A nanobody against SconC, substitution by substitution

The starting design is a 122-residue nanobody that sits against a largely helical surface of the SconC protein from Alveolata. Nothing here was measured at the bench: both the structures and the outcomes are computed predictions.

Target sequence, possibly a single domain: MPRNMVEDSGTDEEIPLPNVKTAILSKVIDYCRYHKDTPPEEIQKPLKSTNLVECGVSEWDNEYVNIEQEVLFELILAANYLDIKSLLDLTCAKVASMIKGKNTEEIRKQPRTELPEVLRPFLEFRV

Starting nanobody: QVQLVETGGGLVQAGGSLRLSCAASGNTFSLYTMGWYRQAPGKQRELVAAINFIGIRYYADSVQGRFTISRDNAKNAVYLQMNSLTPEDTAVYFCNAIRSFDPRRRDAPSYWGQGTQVTVSS

Predicted starting complex, target first:
């Protein structure tokens, strides 16, 4: 039973599977499995409240993003890389809820080079 | 991992200006909060300025109005424009990247450059 597809010496270094991304991918799979039979709900744009449930986010989705900021950032990256729009919208809405209105005008006037492109959906939620 | 390299330090007379630059490696630079800290001899390293990944800026009271932090995600760079310098600004300045919305989270993963010396003479 060997999985020795056997490789030359370059195999280990050509497969960048960081452990953090493995854990994040598992969390993305949980999201996709839940929403396979339960379509995600549309989220209000802009958010009317810092409480995402009041903006159309299900309780399951709200708890799903009730996580440490570092994990949230990794989810944003993963959602963008895997092209999962509903997850990207949810995570960006969470970011918008966390900064509730502070510096909104200043952020809107920021040069595009100062805002990550992956966070463009955030702009639709905070205004 | 993120590697950070600072440039732009040097000797300047009081009232002068300097612009520090920090070049970062890594494709996820844009999701870091970038900051400048400084450490004068015999003192603890202190936060000077930070700019988080959505563009909110933080400044120490002692530099407010004189220093401006900015970032360019396309170039993986962060900058500190320092105007109206005084001898009290003399320190080693360090670039910092932290994976947190709040630059002051001590327990969040962070990365540091080797530092660049800024010396302000009277």
């Amino acid at each position: 039973m060997p999985r020795n597809m056997v490789e030359d010496s370059g195999t280990d270094e050509e497969i960048p599977l960081p452990n953090v991304k493995t854990a994040i991918l598992s969390k993305v799979i949980d999201y996709c499995r839940y929403h396979k039979d339960t379509p995600p709900e549309e989220i209000q744009k802009p958010l009317k409240s810092t409480n995402l449930v009041e903006c159309g986010v299900s309780e399951w989705d709200n708890e799903y993003v009730n996580i440490e900021q570092e994990v949230l950032f990794e989810l944003i990256l993963a959602a963008n890389y895997l092209d999962i729009k509903s997850l990207l919208d949810l995570t960006c809405a969470k970011v918008a809820s966390m900064i509730k209105g502070k510096n909104t005008e200043e952020i809107r006037k920021q040069p595009r080079t100062e805002l990550p492109e992956v966070l463009r959906p955030f702009l639709e939620f905070r205004v | 991992q993120v590697q950070l390299v600072e440039t732009g330090g040097g000797l300047v007379q009081a009232g002068g200006s300097l612009r520090l630059s920090c070049a970062a490696s890594g494709n996820t630079f844009s999701l870091y909060t970038m900051g400048w800290y400084r450490q004068a001899p015999g003192k603890q390293r202190e936060l000077v300025a930070a700019i988080n990944f959505i563009g909110i800026r933080y400044y120490a009271d002692s530099v407010q109005g004189r220093f401006t932090i900015s970032r360019d995600n396309a170039k993986n760079a962060v900058y500190l424009q320092m105007n109206s310098l005084t001898p009290e600004d003399t320190a080693v300045y360090f670039c910092n990247a932290i994976r947190s919305f709040d630059p002051r989270r001590r327990d969040a993963p962070s990365y540091w450059g080797q530092g660049t010396q800024v010396t302000v003479s009277s």

Numbering runs sequentially along each chain, with no antibody scheme. In CDR1, T28, S30 and L31 lie against a patch formed by target L77, P116 and V118. In CDR2, F53 meets target F73 and L119, I54 meets I99 and L115, and I56 meets N103 and I107, while R57 hydrogen-bonds to Q110 and forms a salt bridge with E114. Framework residues R71 and N73 engage target T113 and E114. In CDR3, R99 and R105 pair with target E74 and E68, and F101 rests on target I99 with its backbone bonded to Q69. Every substitution below is in the nanobody, and each trial builds on the running best.

Q: What do I56N, R57H and F101W do together?

A: They are predicted to be deleterious, and the variant cannot be placed reliably. Asparagine puts a polar group beside target I107, histidine is shorter than the arginine that reached E114 and usually uncharged, and tryptophan adds bulk near I99. Any of these could be responsible.

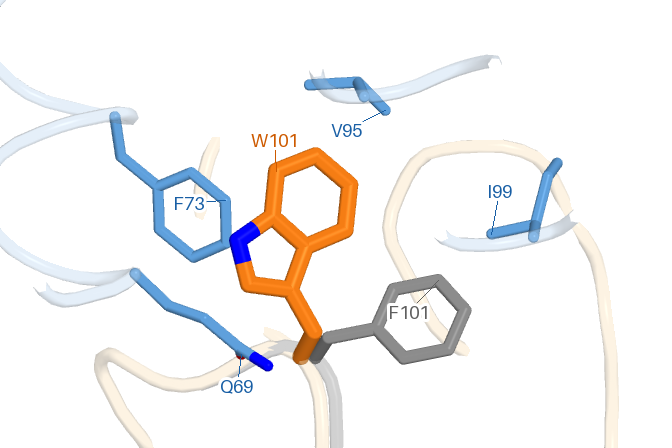
F101W laid onto the earlier pose near target Q69, F73, V95 and I99, with the old side chain gray, the new one orange and target residues blue. Each close-up shows one of several predicted models, with close polar atoms joined by dashes; the text goes by what most predictions agree on, which may be fewer bonds.

Q: How do S30G in CDR1 and F53M in CDR2 fare?

A: The score is about level, so the starting design stays. G30 only grazes target P116, but M53 keeps both of the phenylalanine's partners, F73 and L119, suggesting that this site needs no aromatic ring. Nearby, nanobody I54 picks up target F122, and F101 trades I99 for V95 and M98.

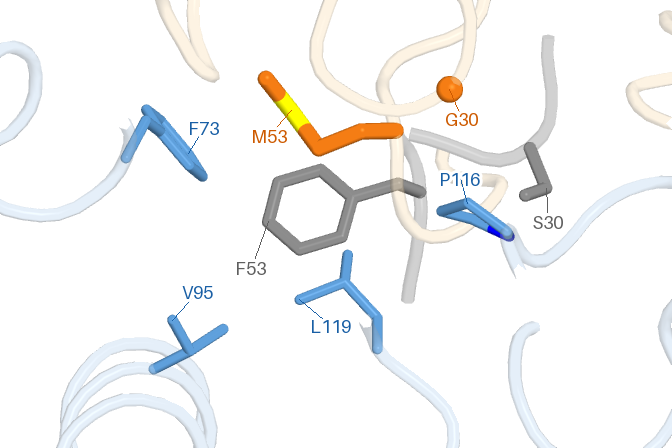
F53M and S30G with target F73, V95, P116 and L119.

Q: What about S30N, F53H and G55V?

A: This trio is inferior by the score, and its position on the target is uncertain. Histidine brings polarity between the hydrophobic target residues F73 and L119, which plausibly suits them less than phenylalanine or methionine does. Asparagine beside P116, or valine replacing a flexible glycine near Q110, may also contribute.

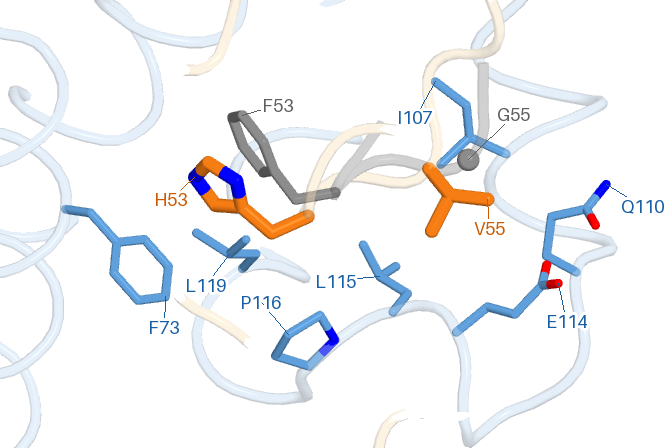
F53H and G55V with target F73, Q110, L115 and L119.

Q: What follows from I56L, F101L and R105H?

A: The set is predicted to be neutral and is not kept. L56 still lies against target N103 and I107. L101 retains the backbone bond to Q69 but loses I99, and H105 gives up the salt bridge with E68. That bridge therefore looks dispensable, although other changes could mask its loss.

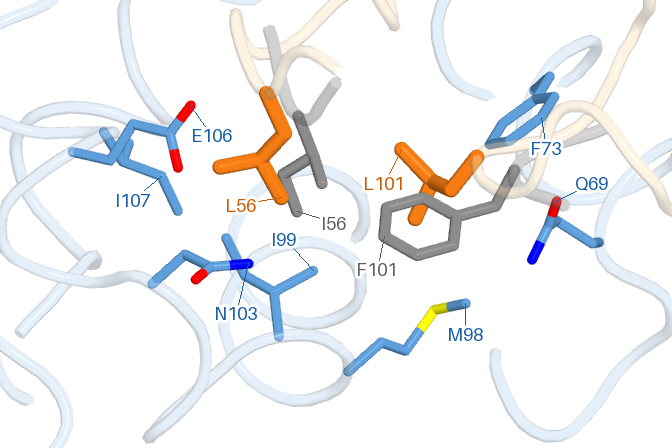
I56L and F101L with target Q69, I99, N103 and I107.

Q: How does the design respond to F53M, I54V and F101V?

A: They are predicted to boost binding greatly, and this variant becomes the running best. M53 holds target F73 and L119. V54 keeps I99 and L115 and adds F122, while V101 keeps its backbone bond to Q69 and exchanges I99 for F73 and M98. Nanobody L31 also moves from target P116 to F73, while R105 loses E68 and N73 loses a backbone bond to T113.

Slimmer side chains may let the loops settle more snugly into the hydrophobic surface. F53M was part of a neutral pair earlier, but no single substitution can be given the credit.

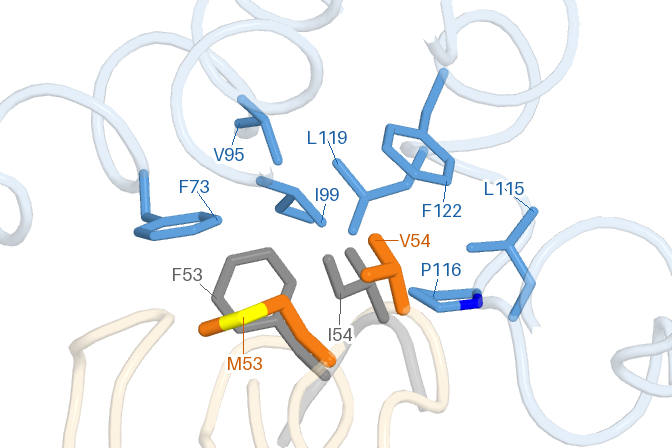
I54V and F53M with target F73, I99, L115, L119 and F122.

Q: What happens with S100A and D107Y in CDR3?

A: The result is far inferior by the score. Serine only skimmed target Q69, and alanine skims Q69 and F73. Tyrosine removes a negative charge from beside target E68, which sounds helpful, yet makes only faint contact with E68 and Q69. These contacts do not explain so large a drop.

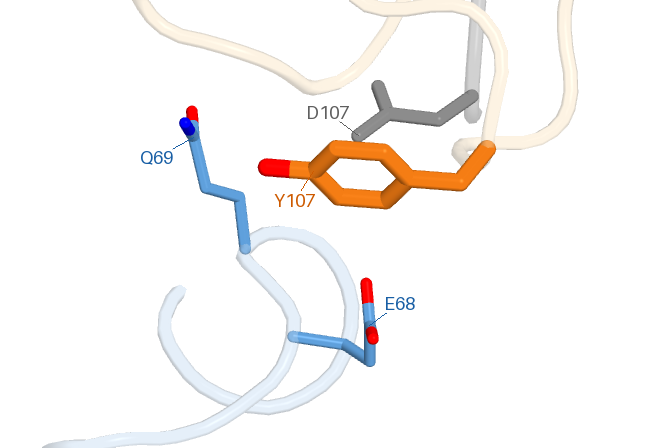
D107Y with target E68 and Q69.

Q: Where do V54P and S100T lead?

A: The pair is predicted to be strongly deleterious, and no dependable complex emerges. V54 was nestled among target I99, L115 and F122. Proline restricts the backbone and removes its amide hydrogen, so it may distort CDR2, while threonine adds a branch near Q69.

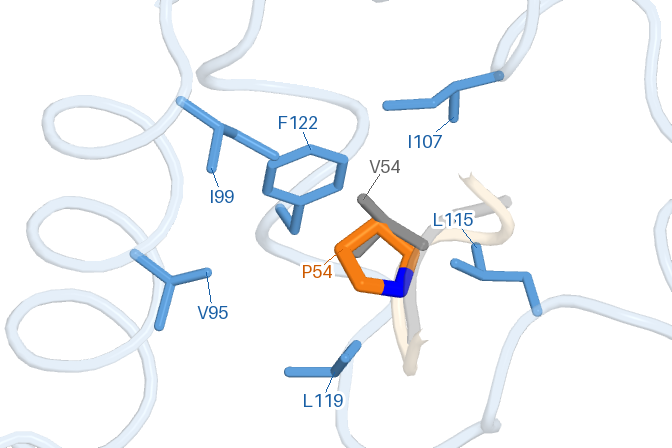
V54P with target I99, L115, L119 and F122.

Q: What is the effect of L31M, R57G and S100D?

A: Predicted binding diminishes sharply, with no clear placement on the target. L31 had touched target F73, L77, V118 and L119, and methionine may fit them differently. Glycine removes the side chain that reached Q110 and E114, and aspartate brings negative charge toward the acidic stretch around Q69.

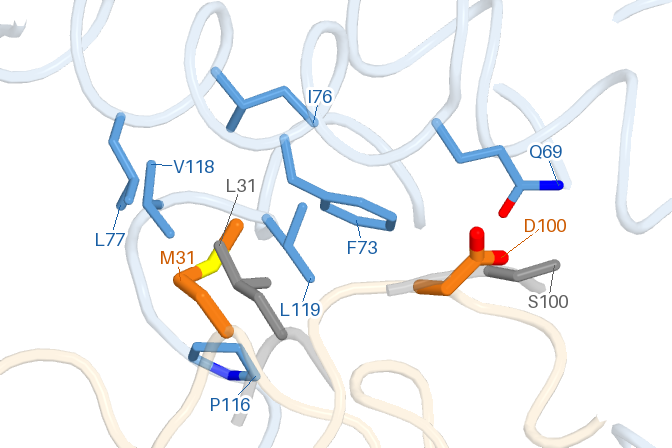
L31M and S100D with target Q69, F73, L77, V118 and L119.

Q: How do R57S, R99G and S100H compare with the running best?

A: They are much inferior by the score, and the binding geometry is unresolved. Two salt bridges are removed at once, from R57 to target E114 and from R99 to E74, along with R99's contact with E70 and F73. Losing both is a plausible cause, though the larger histidine near Q69 cannot be cleared.

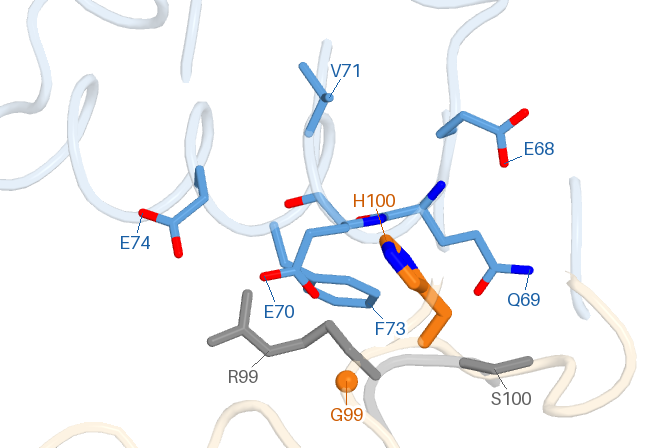
S100H and R99G laid onto the earlier pose near target Q69, E70, F73 and E74.

Q: What comes of pairing S30G with R105D?

A: The pair is predicted to be beneficial and joins the running best. The direct contacts are slight: G30 loosens the contact with target P116, and D105 brushes Q69 where arginine had no lasting partner. Elsewhere, nanobody S100 gains a hydrogen bond to target Q69, P109 meets E70, and N73 recovers its backbone bond to T113, though V101 loses F73. The benefit may come indirectly from the loops settling differently, and neither substitution is tested alone.

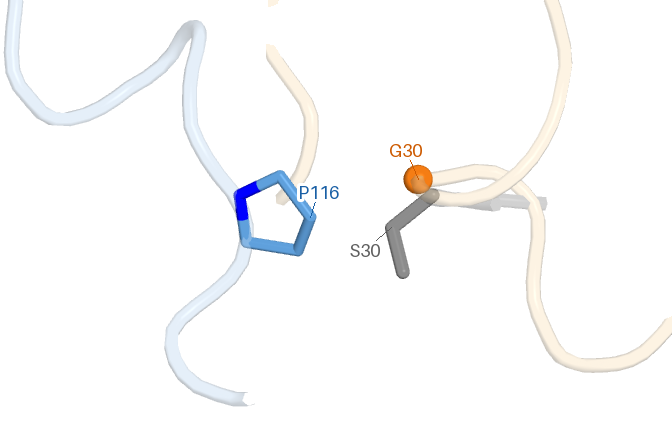
S30G with target P116.

Q: What do R99Y, S100G and P109K do to CDR3?

A: They are predicted to diminish binding considerably. Y99 stays against target E70 and F73, but its link to E74 changes from a salt bridge to a hydrogen bond. G100 loses the bond to Q69. K109 adds a salt bridge with E70, yet this does not compensate, perhaps because gaining a glycine and losing a proline both loosen the loop.

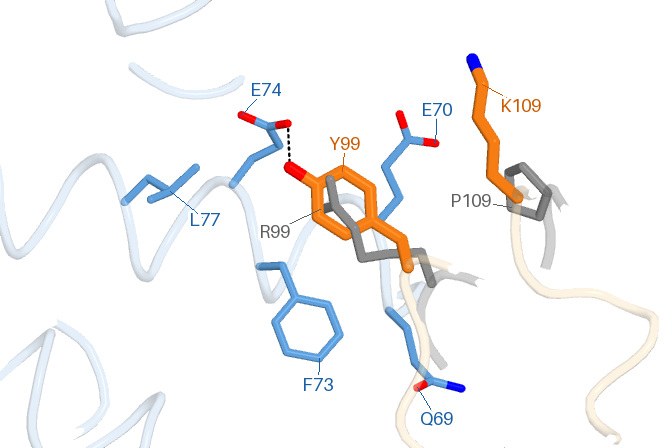
R99Y and P109K with target Q69, E70, F73 and E74.

Q: How does the design take G55D and D105N?

A: The variant is markedly inferior by the score. N105 brushes target Q69 just as aspartate did. D55 loses glycine's backbone bond to Q110 and sits near E114. The nanobody's R57 loses its salt bridge with E114, its N73 shifts its bonds from T113 to E114, and its D72 ends up near that same glutamate. Crowding of negative charge is a reasonable suspect.

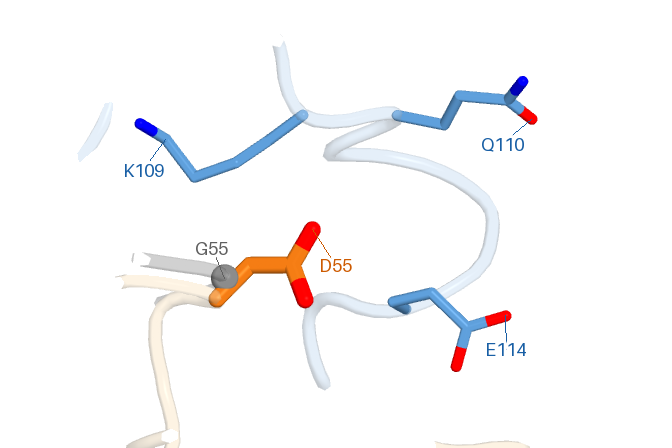
G55D with target K109, Q110 and E114.

Q: And S100Q with P109Y?

A: This combination is predicted to be highly deleterious, leaving the docking in doubt. Serine was bonded to target Q69 and proline lay against E70. Both replacements are larger and may not fit beside that helix.

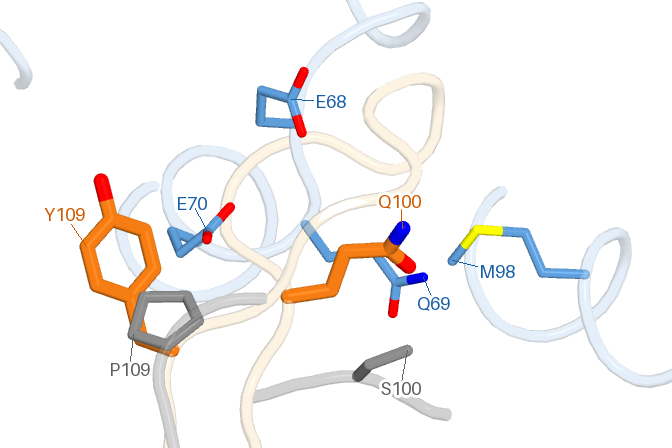
P109Y and S100Q laid onto the earlier pose near target E68, Q69, E70 and M98.

Q: What results from G30D, V54P and G55E?

A: The design falls far below the running best by the score and finds no trustworthy orientation. Proline again replaces the valine among target I99, L115 and F122. Acidic side chains replace the glycines beside P116 and Q110, the latter close to E114. Backbone strain and repulsion are both possible, but cannot be separated.

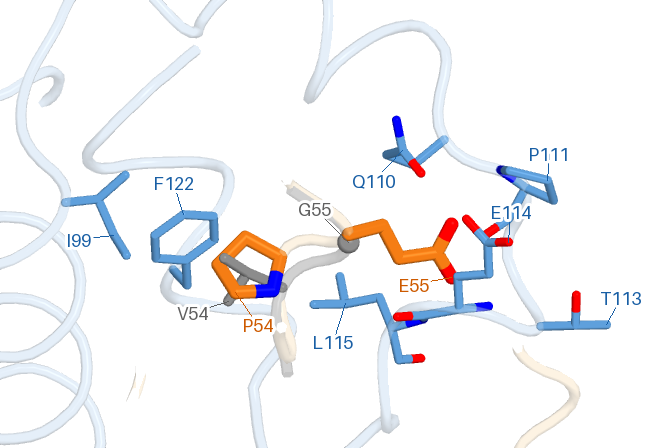
V54P and G55E laid onto the earlier pose near target I99, Q110, E114, L115 and F122.

Q: What about I51M, V54I and I56M in CDR2?

A: Although all are conservative, together they are predicted to diminish binding substantially. M51 still meets target E114, and I54 keeps valine's partners. M56 retains I99 but loses N103 and I107, while in CDR3, V101 loses target M98 and P109 loses E70. Shape appears to matter as well as hydrophobicity.

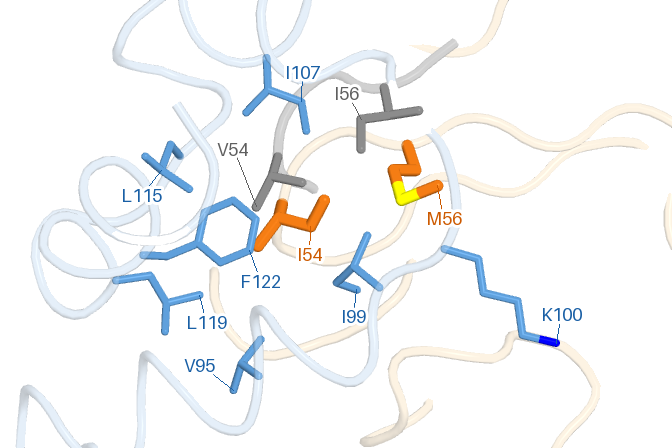
V54I and I56M with target I99, I107, L115 and F122.

The best design overall carries S30G, F53M, I54V, F101V and R105D. It is far superior to the start by the score, and its interface is predicted with confidence.

Final nanobody: QVQLVETGGGLVQAGGSLRLSCAASGNTFGLYTMGWYRQAPGKQRELVAAINMVGIRYYADSVQGRFTISRDNAKNAVYLQMNSLTPEDTAVYFCNAIRSVDPRDRDAPSYWGQGTQVTVSS

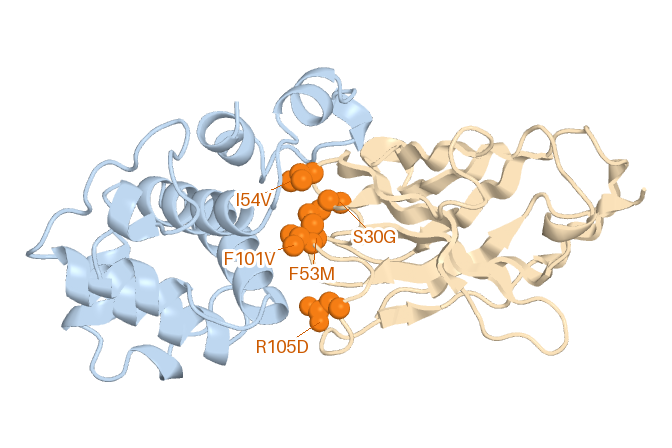
The final complex, with the target pale blue, the nanobody pale orange and the side chains that differ from the start as orange spheres.

What this target wants has to be inferred from grouped substitutions. The predictions favor a hydrophobic core of modest side chains: nanobody L31 and M53 against target F73 and L119, V54 among I99, L115 and F122, V101 against M98 and I99, and isoleucine or perhaps leucine at 56 against N103 and I107.

Around that core, they favor nanobody R57 and R99 opposite target E114 and E74, G55 and N73 bonding to Q110 and T113, and S100 and P109 beside Q69 and E70. Every trial replacing S100 fares much worse, although it is never changed alone. Nanobody positions 30 and 105 accept glycine and aspartate, and a salt bridge to target E68 appears unnecessary. The predictions argue against polar residues in the core, proline at 54, acidic side chains at 55, added bulk at 100 or 101, and giving up R57 or R99.